# Design review: a minibinder against a Sphingomonas TonB C-terminal domain-containing protein

The target was a TonB C-terminal domain-containing protein from Sphingomonas.

Target sequence: MTLLTLLTLVQAMPLVPTPVPAAPPIARSPIDWAALPPLPYRRTPQPTTSMVNFVVTELRRNECPRPMPVMGRTQLQVDVAVLIGEDDLVRATIPRAIGCPTVEQYGAGLVVSFARGNLMPHFVKGGSWYRASLRFDWTE

Starting binder sequence: MSFEELLEKMTPEQKQALFRGLLEEHEKNPIDFNLDSARAFAEKLEKENPGDPVAAIILGLAYNLAYRRVQ

Predicted starting complex, target first:
Amino acid sequence: MTLLTLLTLVQAMPLVPTPVPAAPPIARSPIDWAALPPLPYRRTPQPTTSMVNFVVTELRRNECPRPMPVMGRTQLQVDVAVLIGEDDLVRATIPRAIGCPTVEQYGAGLVVSFARGNLMPHFVKGGSWYRASLRFDWTE
Amino acid sequence: MSFEELLEKMTPEQKQALFRGLLEEHEKNPIDFNLDSARAFAEKLEKENPGDPVAAIILGLAYNLAYRRVQ
């Protein structure tokens, strides 16, 4: 089995861009990030030094827009809209666009990982959307 | 043998190379693929490669694409 065979399998799926269907929502219009309640972690996670270092490297490698340093410190916030199902599990993520798709998806993946086994139970019928925010902080 | 069973035989380096390529291709040509399989694979990849940032990127992408099947 080769990498080309696996790429061919992925590309055999429908290639037509999927229009967003009518009913939910949040994914098809500009997200009101301030209106989303914070994701209810049992223990609020913090990015590790290696996670911060990866973000810095990716911003440089991809020539992404970087936040302006303030007194030699730089902070990047990555916001992720998170759909939590009735079973209190993550069902979907939508990272906020910051001009760096790789860092956006990295932040979304970290949120899925941080949420695993780490959410307060709430059992909302039909699920609910939350905001998870990651702050990556480093010195230049 | 299923797609998932074939992926279980790949080395971690082979998995990372595959998913870096899939991420790059998706950014150029967004596609709608089988989200249940993609999410299951991404979860397995992260579990097998703790701390690997590429695995985290793939996990984020798999859950980002899930909303495209909604509903």

Every structure and every effect on binding described here was computed, not measured.

## 1. D32F and Y63R

The starting binder was the first reference, meaning the best design so far. D32F replaced a loop residue with no stable target contact. Y63R replaced a helix 4 tyrosine that lay against target Val90, Arg91, Ala92, Thr93 and Val112 and shared a backbone hydrogen bond with Thr93.

Predicted binding was much weaker, and the complex could not be modelled reliably. Trading a well-packed ring for a positive charge near target Arg91 was a plausible cause, though D32F may have contributed.

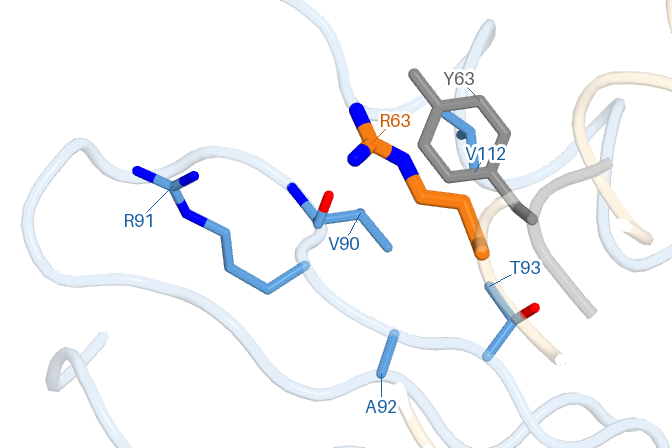
Y63R beside target Val90, Arg91, Ala92, Thr93 and Val112, with the old side chain gray, the new one orange and target residues blue. These views use one predicted model apiece and draw its polar contacts as dashes; some don't hold up in repeat predictions, and the text doesn't count them.

## 2. N34M and E46Q

Binder Asn34 sat in a loop without lasting target contacts. Glu46, on helix 3, hydrogen-bonded to target Ser113 and formed a salt bridge with target Arg116.

The predicted effect was strongly negative, leaving no dependable binding pose. Glutamine can hydrogen-bond but cannot form a salt bridge, so the lost charge was the likelier culprit.

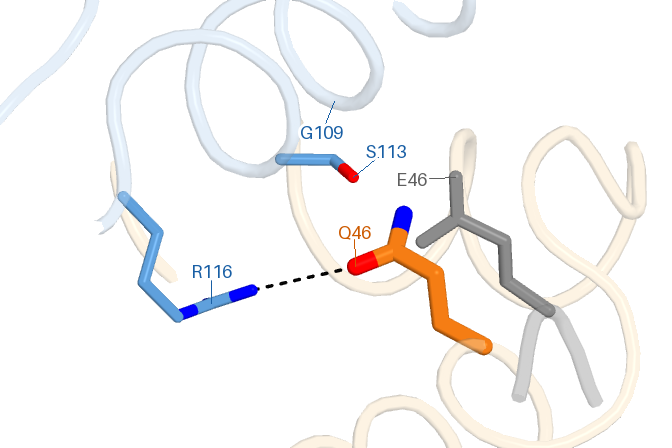
E46Q with target Gly109, Ser113 and Arg116.

## 3. F33L and N64T

The binder's loop residue Phe33 only grazed target Val10. Asn64, on helix 4, hydrogen-bonded to the target's Thr93 backbone and to Gln105, which it also rested against.

Predicted binding was essentially unchanged, and the reference stayed. Leu33 settled against target Val10, while Thr64 kept both hydrogen-bonding partners. The binder shifted and gained contacts, including a salt bridge from its Lys15 to target Glu58, without net benefit. Threonine appeared able to fill asparagine's polar role.

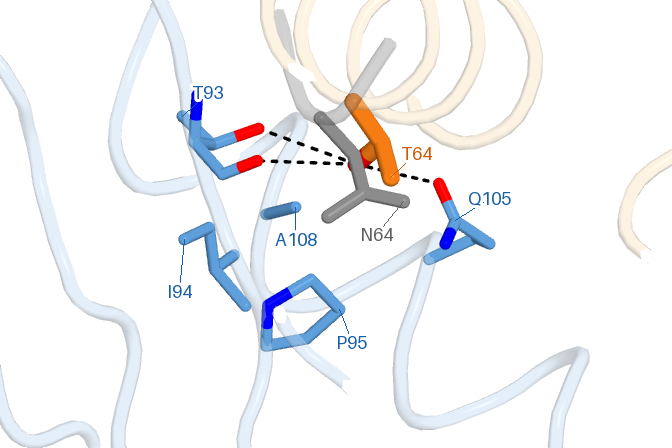
N64T among target Thr93, Ile94, Pro95, Gln105 and Ala108.

## 4. E43D and Y67A

Glu43, on binder helix 3, formed a salt bridge with target Arg116. Tyr67, on helix 4, leaned on target Ala27 and Ile94.

Predicted binding was stronger, and both mutations entered the reference. Asp43 kept the salt bridge, and Ala67 still met target Ile94. Binder Lys47 moved against target Arg116, while binder Leu61 eased away from target Gln105. Shorter side chains may have let the helices seat better, but neither mutation could be credited alone.

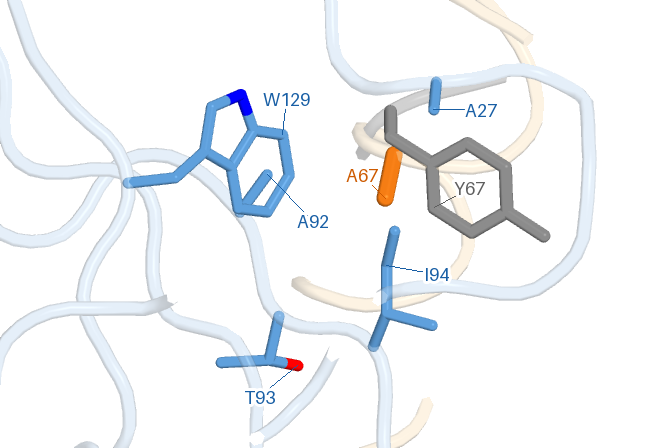
Y67A with target Ala27, Ala92, Thr93, Ile94 and Trp129.

## 5. K47E and L61T

Lys47, on binder helix 3, lay against target Arg116 despite their shared positive charge. Leu61, on helix 4, just brushed target Gln105.

The predicted effect was neutral, so neither was kept. Glu47 and Thr61 made only glancing contact with those same partners. Charge reversal produced no new salt bridge, and any relief from repulsion may have been offset by lost packing.

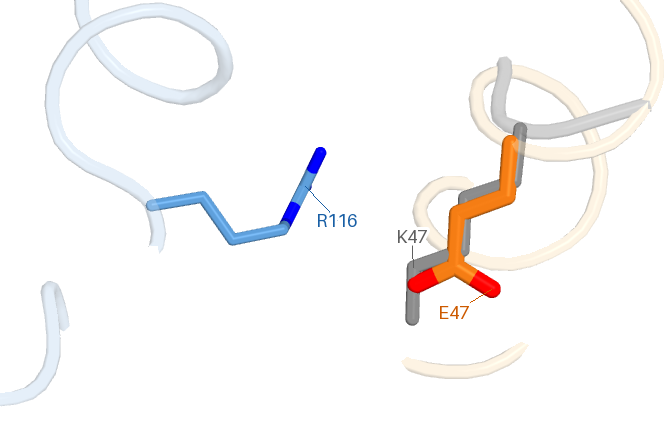
K47E next to target Arg116.

## 6. R39Y and A67Y

Arg39, on binder helix 3, hydrogen-bonded to the backbone of target Arg91. Binder Ala67, which touched target Ile94, was returned to tyrosine.

This pair made predicted binding much weaker. Tyr39 held no stable contact, although Tyr67 reached target Ile94 and Trp129. The missing hydrogen bond, the bulk at position 67, or both could have been responsible.

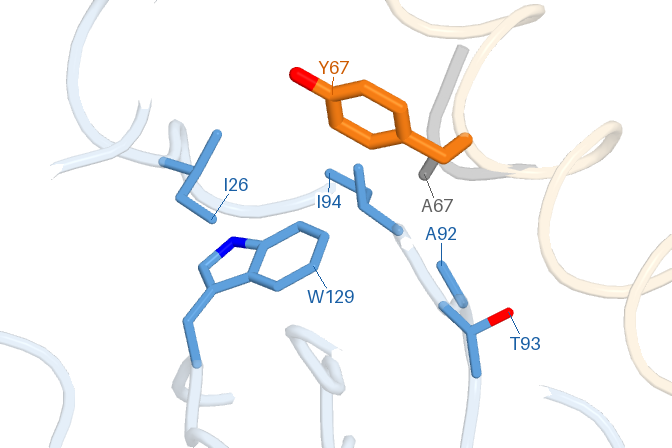
A67Y with target Ile26, Ala92, Thr93, Ile94 and Trp129.

## 7. E46Y and Y63D

Binder Glu46 engaged target Ser113 and Arg116, while binder Tyr63 covered the target's Val90 to Thr93 stretch and Val112.

The predicted effect was heavily negative, and no reliable pose emerged. The pair removed both a salt-bridging charge and an aromatic ring. Together with trials 1 and 2, this suggested that both original residues were anchors, although neither was changed alone.

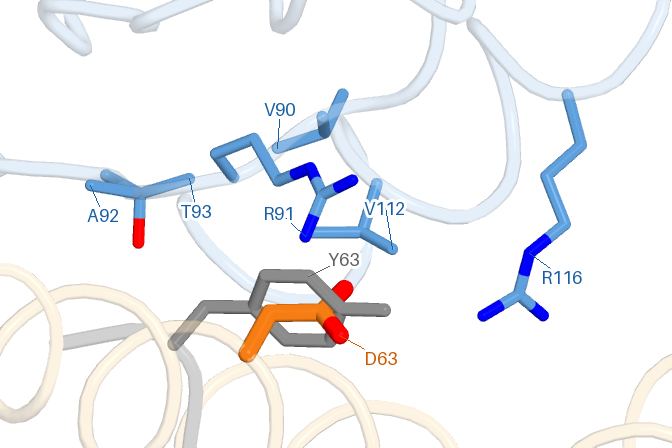
Y63D with target Val90 to Thr93, Val112 and Arg116.

## 8. L6F and L61I

Leu6, on binder helix 1, contacted the target's own Leu6. Binder Leu61 lightly touched target Gln105.

Predicted binding held level, and the reference was retained. Phe6 spread across target Met1, Leu6 and Leu9. Ile61 lay against target Gln105 and hydrogen-bonded to it through its backbone. The contacts did not explain why these additions brought no gain.

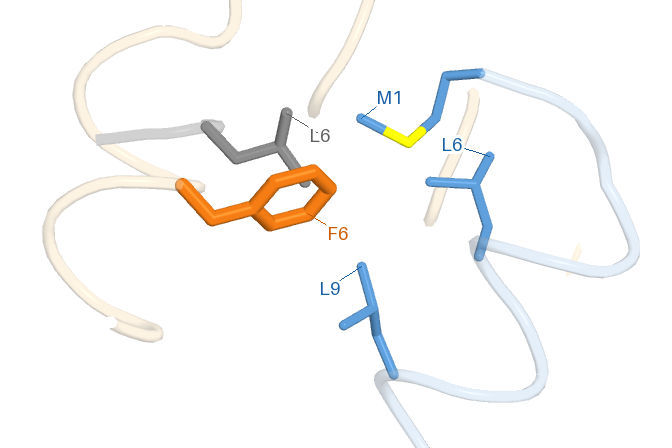
L6F against target Met1, Leu6 and Leu9.

## 9. A17I and Q71G

Ala17, on binder helix 2, had no regular target partner, and the binder's terminal Gln71 skimmed target Ile94.

There was no appreciable predicted effect, and neither mutation was adopted. The pose moved, but neither new residue engaged the target, consistent with both positions being peripheral.

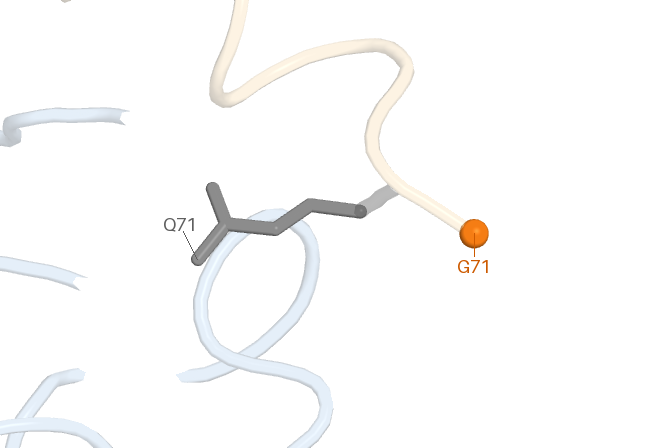
Q71G, with the old binder laid onto the new pose and no target residue near enough to draw.

## 10. D36Q and A67L

Asp36, on binder helix 3, made no lasting target contact, whereas binder Ala67 sat against target Ile94.

Predicted binding became much weaker. Neither new residue held a contact, and the binder repositioned so that its Leu65 met target Thr93 and Ile94 while its Tyr63 left target Arg91. Leucine may have been too large for the alanine's place, though D36Q could not be excluded.

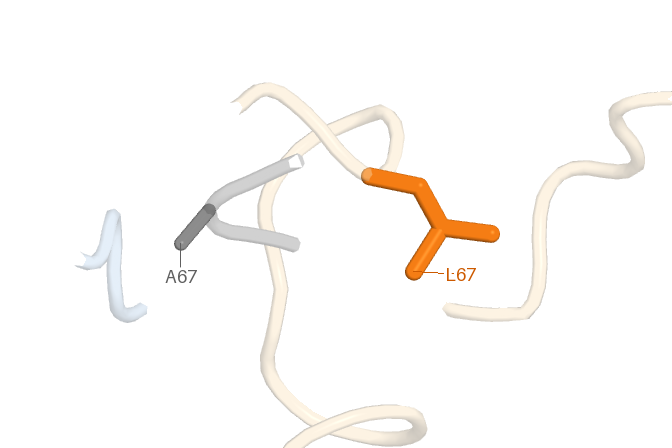
A67L, with the old binder overlaid on the new pose and no target residue within drawing range.

## 11. F33G and L35P

Neither the binder's loop residue Phe33 nor Leu35, at the start of helix 3, contacted the target consistently in the reference.

Predicted binding was about the same, and the pair was set aside. Gly33 and Pro35 also stayed unengaged, while a shift brought binder Arg20 into a salt bridge with target Glu58 but near target Arg61. Glycine and proline often disrupt helices, but were probably tolerated because they fell in a loop and a helix's first turn.

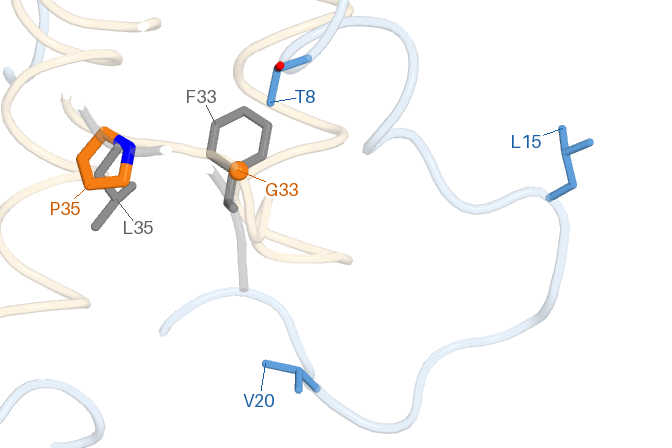
F33G and L35P with target Thr8, Leu15 and Val20.

## 12. L45F and A67Y

Leu45, on binder helix 3, had no stable target contact. Binder Ala67 rested on target Ile94.

The predicted effect was negative. Neither aromatic residue engaged the target, and binder Asn64 lost its hydrogen bond to the target's Thr93 backbone and its packing against Gln105. Bulk at position 67 may have displaced helix 4, or Phe45 may have disturbed the binder's fold.

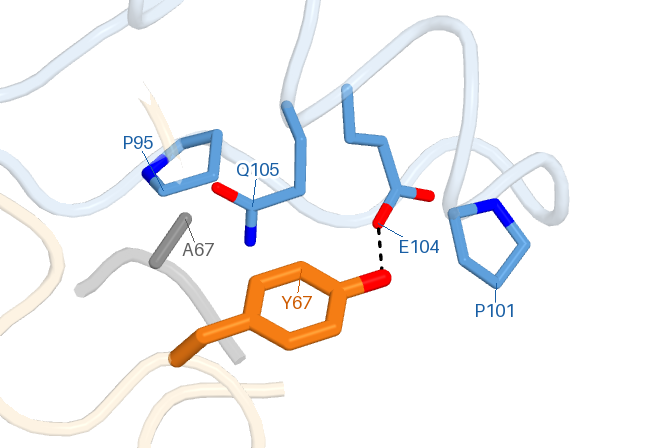
A67Y near target Pro95, Pro101, Glu104 and Gln105, with the old binder laid onto the new pose.

## 13. N34D and R39E

Binder Asn34 had no steady partner, while binder Arg39 hydrogen-bonded to the target's Arg91 backbone.

Predicted binding came out weaker. Asp34 grazed target Pro14, and Glu39 formed a salt bridge with target Arg116, but binder Glu46 lost its bonds to target Ser113 and Arg116. The new acid seemed to compete with an existing one for the same arginine.

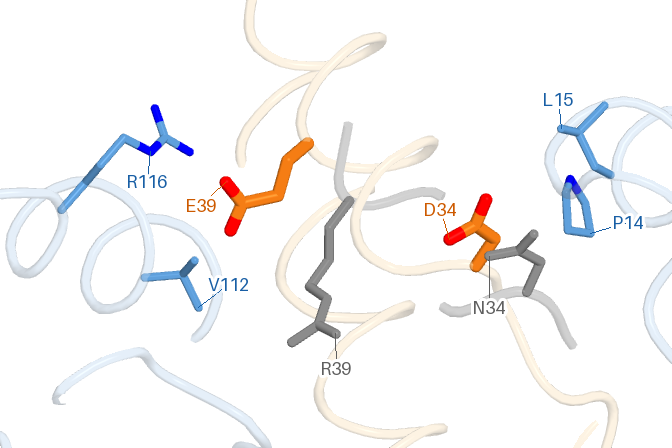
N34D and R39E with target Pro14, Leu15, Val112 and Arg116, the old binder overlaid on the new pose.

## 14. N64T and V70L

Binder Asn64 hydrogen-bonded to target Thr93 and Gln105. Val70, at the end of helix 4, had no consistent target contact.

The predicted effect was positive, and this design became the reference. Thr64 kept both polar partners and added packing against target Pro95, while Leu70 reached target Ala23. On binder helix 2, Leu18, Phe19 and Leu22 gained contact with target Leu6, Pro101 and Leu7, respectively. Since the pair containing N64T in trial 3 was neutral, the gain may have depended on Leu70 or on the mutations kept from trial 4.

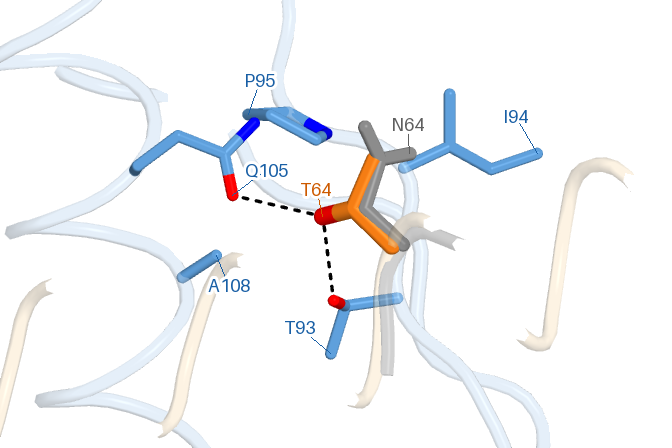
N64T with target Thr93, Ile94, Pro95, Gln105 and Ala108.

## 15. I57M and A67I

On binder helix 4, Ile57 nestled against target Phe54, Thr102 and Tyr106, and Ala67 against target Ile94.

Predicted binding was weaker than for the new reference. Met57 kept the same partners and Ile67 added target Ala92 and Trp129, but binder Leu18, Phe19 and Arg69 lost contacts. A larger residue at position 67 may have gained local packing at the expense of overall fit, though Met57 could have shared the blame.

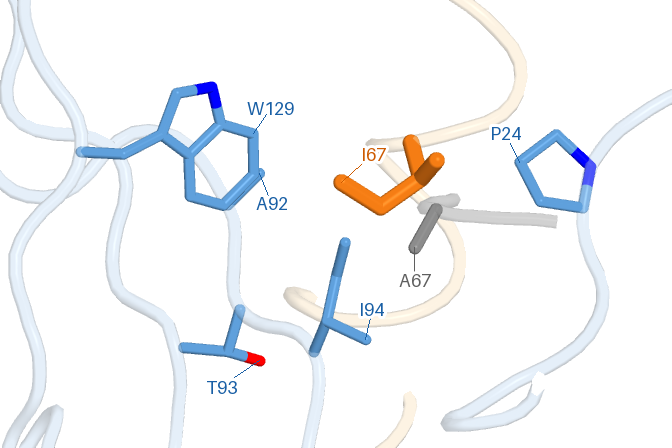
A67I with target Pro24, Ala92, Thr93, Ile94 and Trp129.

## 16. L23V and A56P

Leu23, on binder helix 2, lacked a stable contact. Ala56, early in helix 4, touched target Tyr106.

Little changed in predicted binding, and the reference stood. Val23 met target Pro101, Thr102 and Gln105, and Pro56 added target Gly109 and Leu110. Binder Phe19, however, exchanged target Pro101 and Gln105 for Phe54, so the packing appeared mainly to have been redistributed.

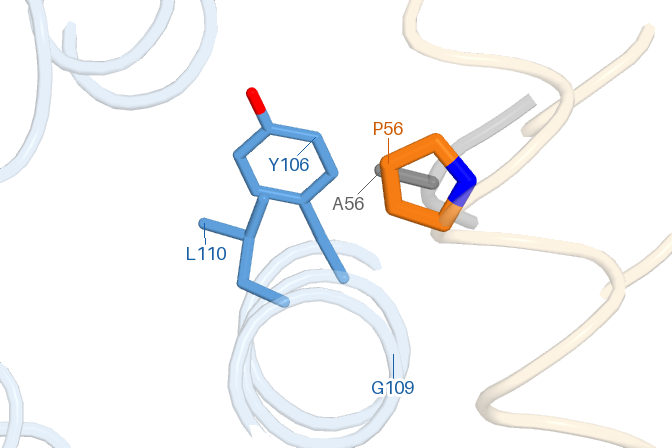
A56P against target Tyr106, Gly109 and Leu110.

## 17. L35I and R68Y

Neither Leu35, on binder helix 3, nor Arg68, on helix 4, held a persistent target contact.

The predicted effect was negligible, and neither was carried forward. Ile35 remained unengaged, while Tyr68 found target Ile26. Losses elsewhere, including binder Leu22 leaving target Leu7 and binder Arg69 leaving target Val20, may have cancelled that gain.

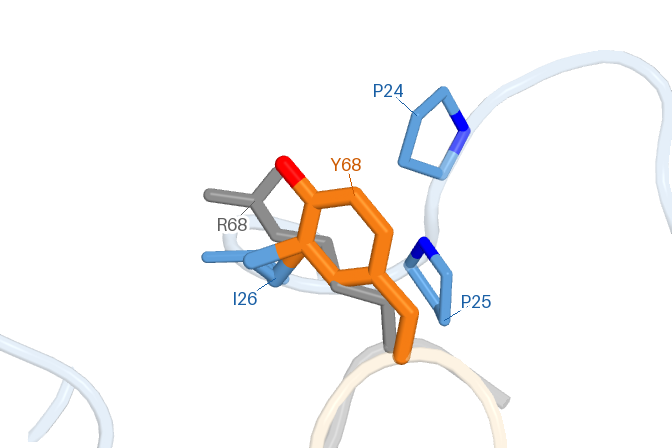
R68Y beside target Pro24, Pro25 and Ile26.

## 18. Q16Y and A56P

Gln16, on binder helix 2, touched and hydrogen-bonded to target Asn62. Binder Ala56 contacted target Tyr106.

Weaker binding was predicted. Tyr16 lay among target Phe54, Glu58, Arg61 and Thr102, hydrogen-bonding to Glu58 and Thr102, and Pro56 again added target Gly109 and Leu110. However, binder Pro12 and Phe19 lost packing, and binder Arg39 approached the like-charged target Arg116. Those costs may have outweighed the new contacts.

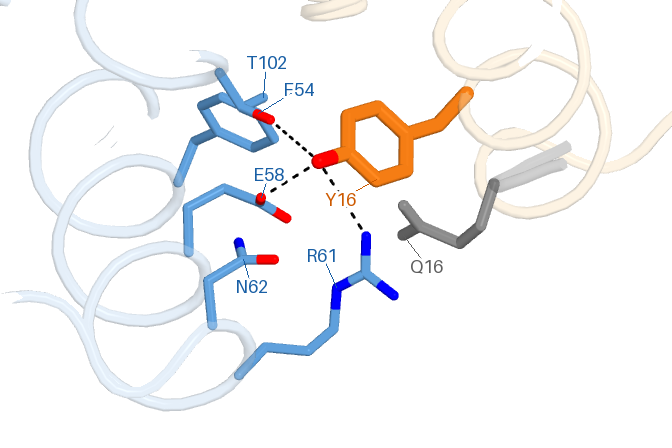
Q16Y with target Phe54, Glu58, Arg61, Asn62 and Thr102, the old binder laid onto the new pose.

## 19. A56P and R68Y

Both mutations fell on binder helix 4, where Ala56 met target Tyr106 and Arg68 had no regular partner.

Their predicted effect was negative. Pro56 contacted target Tyr106, Gly109 and Leu110, but Tyr68 found no stable partner. Binder Arg39 and Glu46 lost their hydrogen bonds to target Arg91 and Ser113, respectively. Each mutation had appeared in a neutral pair, so the cost probably depended on context, perhaps through a shift that loosened helix 3's hold.

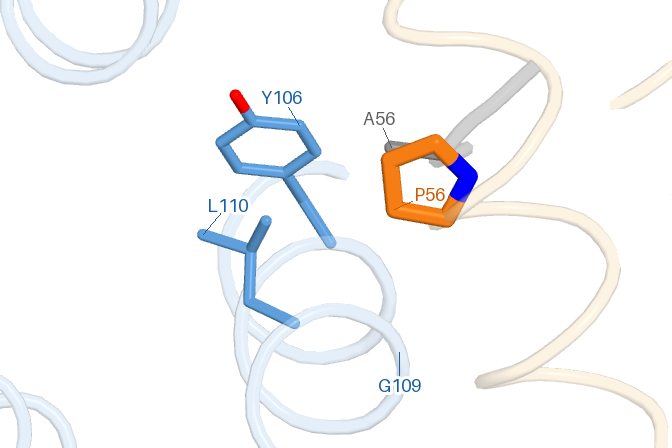
A56P with target Tyr106, Gly109 and Leu110.

## The best design

The best design came from trial 14 and carried E43D, N64T, Y67A and V70L. Its interface was modelled with confidence, and its predicted binding was much stronger than the starting binder's.

Final binder sequence: MSFEELLEKMTPEQKQALFRGLLEEHEKNPIDFNLDSARAFADKLEKENPGDPVAAIILGLAYTLAARRLQ

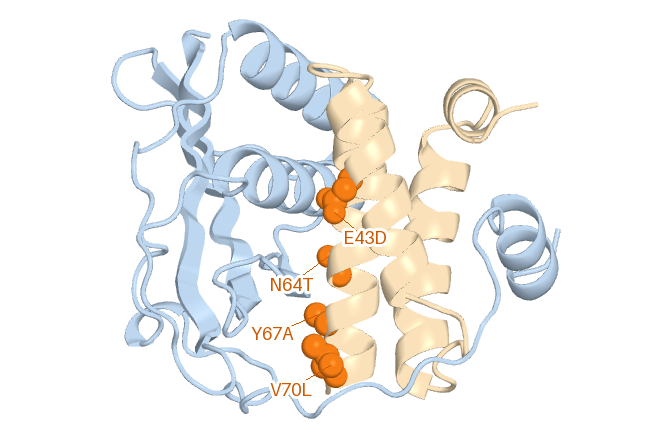
The whole final complex, with the target pale blue, the binder pale orange and side chains that differ from the start as orange spheres.

## What this target wants from a binder

The predictions favored an interface centered on binder helix 4, although paired mutations made each positional preference an inference. That helix placed aromatic Tyr63 over target Val90 to Thr93 and Val112, a small polar residue at position 64 (threonine or asparagine) between target Thr93 and Gln105, and alanine at position 67 against target Ile94. Its nonpolar Pro53, Ala56, Ile57 and Leu59 covered the target's helical surface around Phe54, Tyr106 and Val112, and its Leu70 reached target Ala23.

On binder helix 3, the favored arrangement had acids at positions 43 and 46 facing target Arg116, with binder Arg39 bonding to the target's Arg91 backbone. Helix 2 added hydrophobic support through Leu18, Phe19 and Leu22.

The predictions argued against a charged residue at binder position 63, removing the charge at 46, or replacing Arg39 with tyrosine or glutamate. Every pair that enlarged Ala67 weakened predicted binding, and no pair with proline at 56 strengthened it. Extra local contacts often came with losses elsewhere, so the predictions favored side chains that left the whole interface seated over those that simply touched more of the target.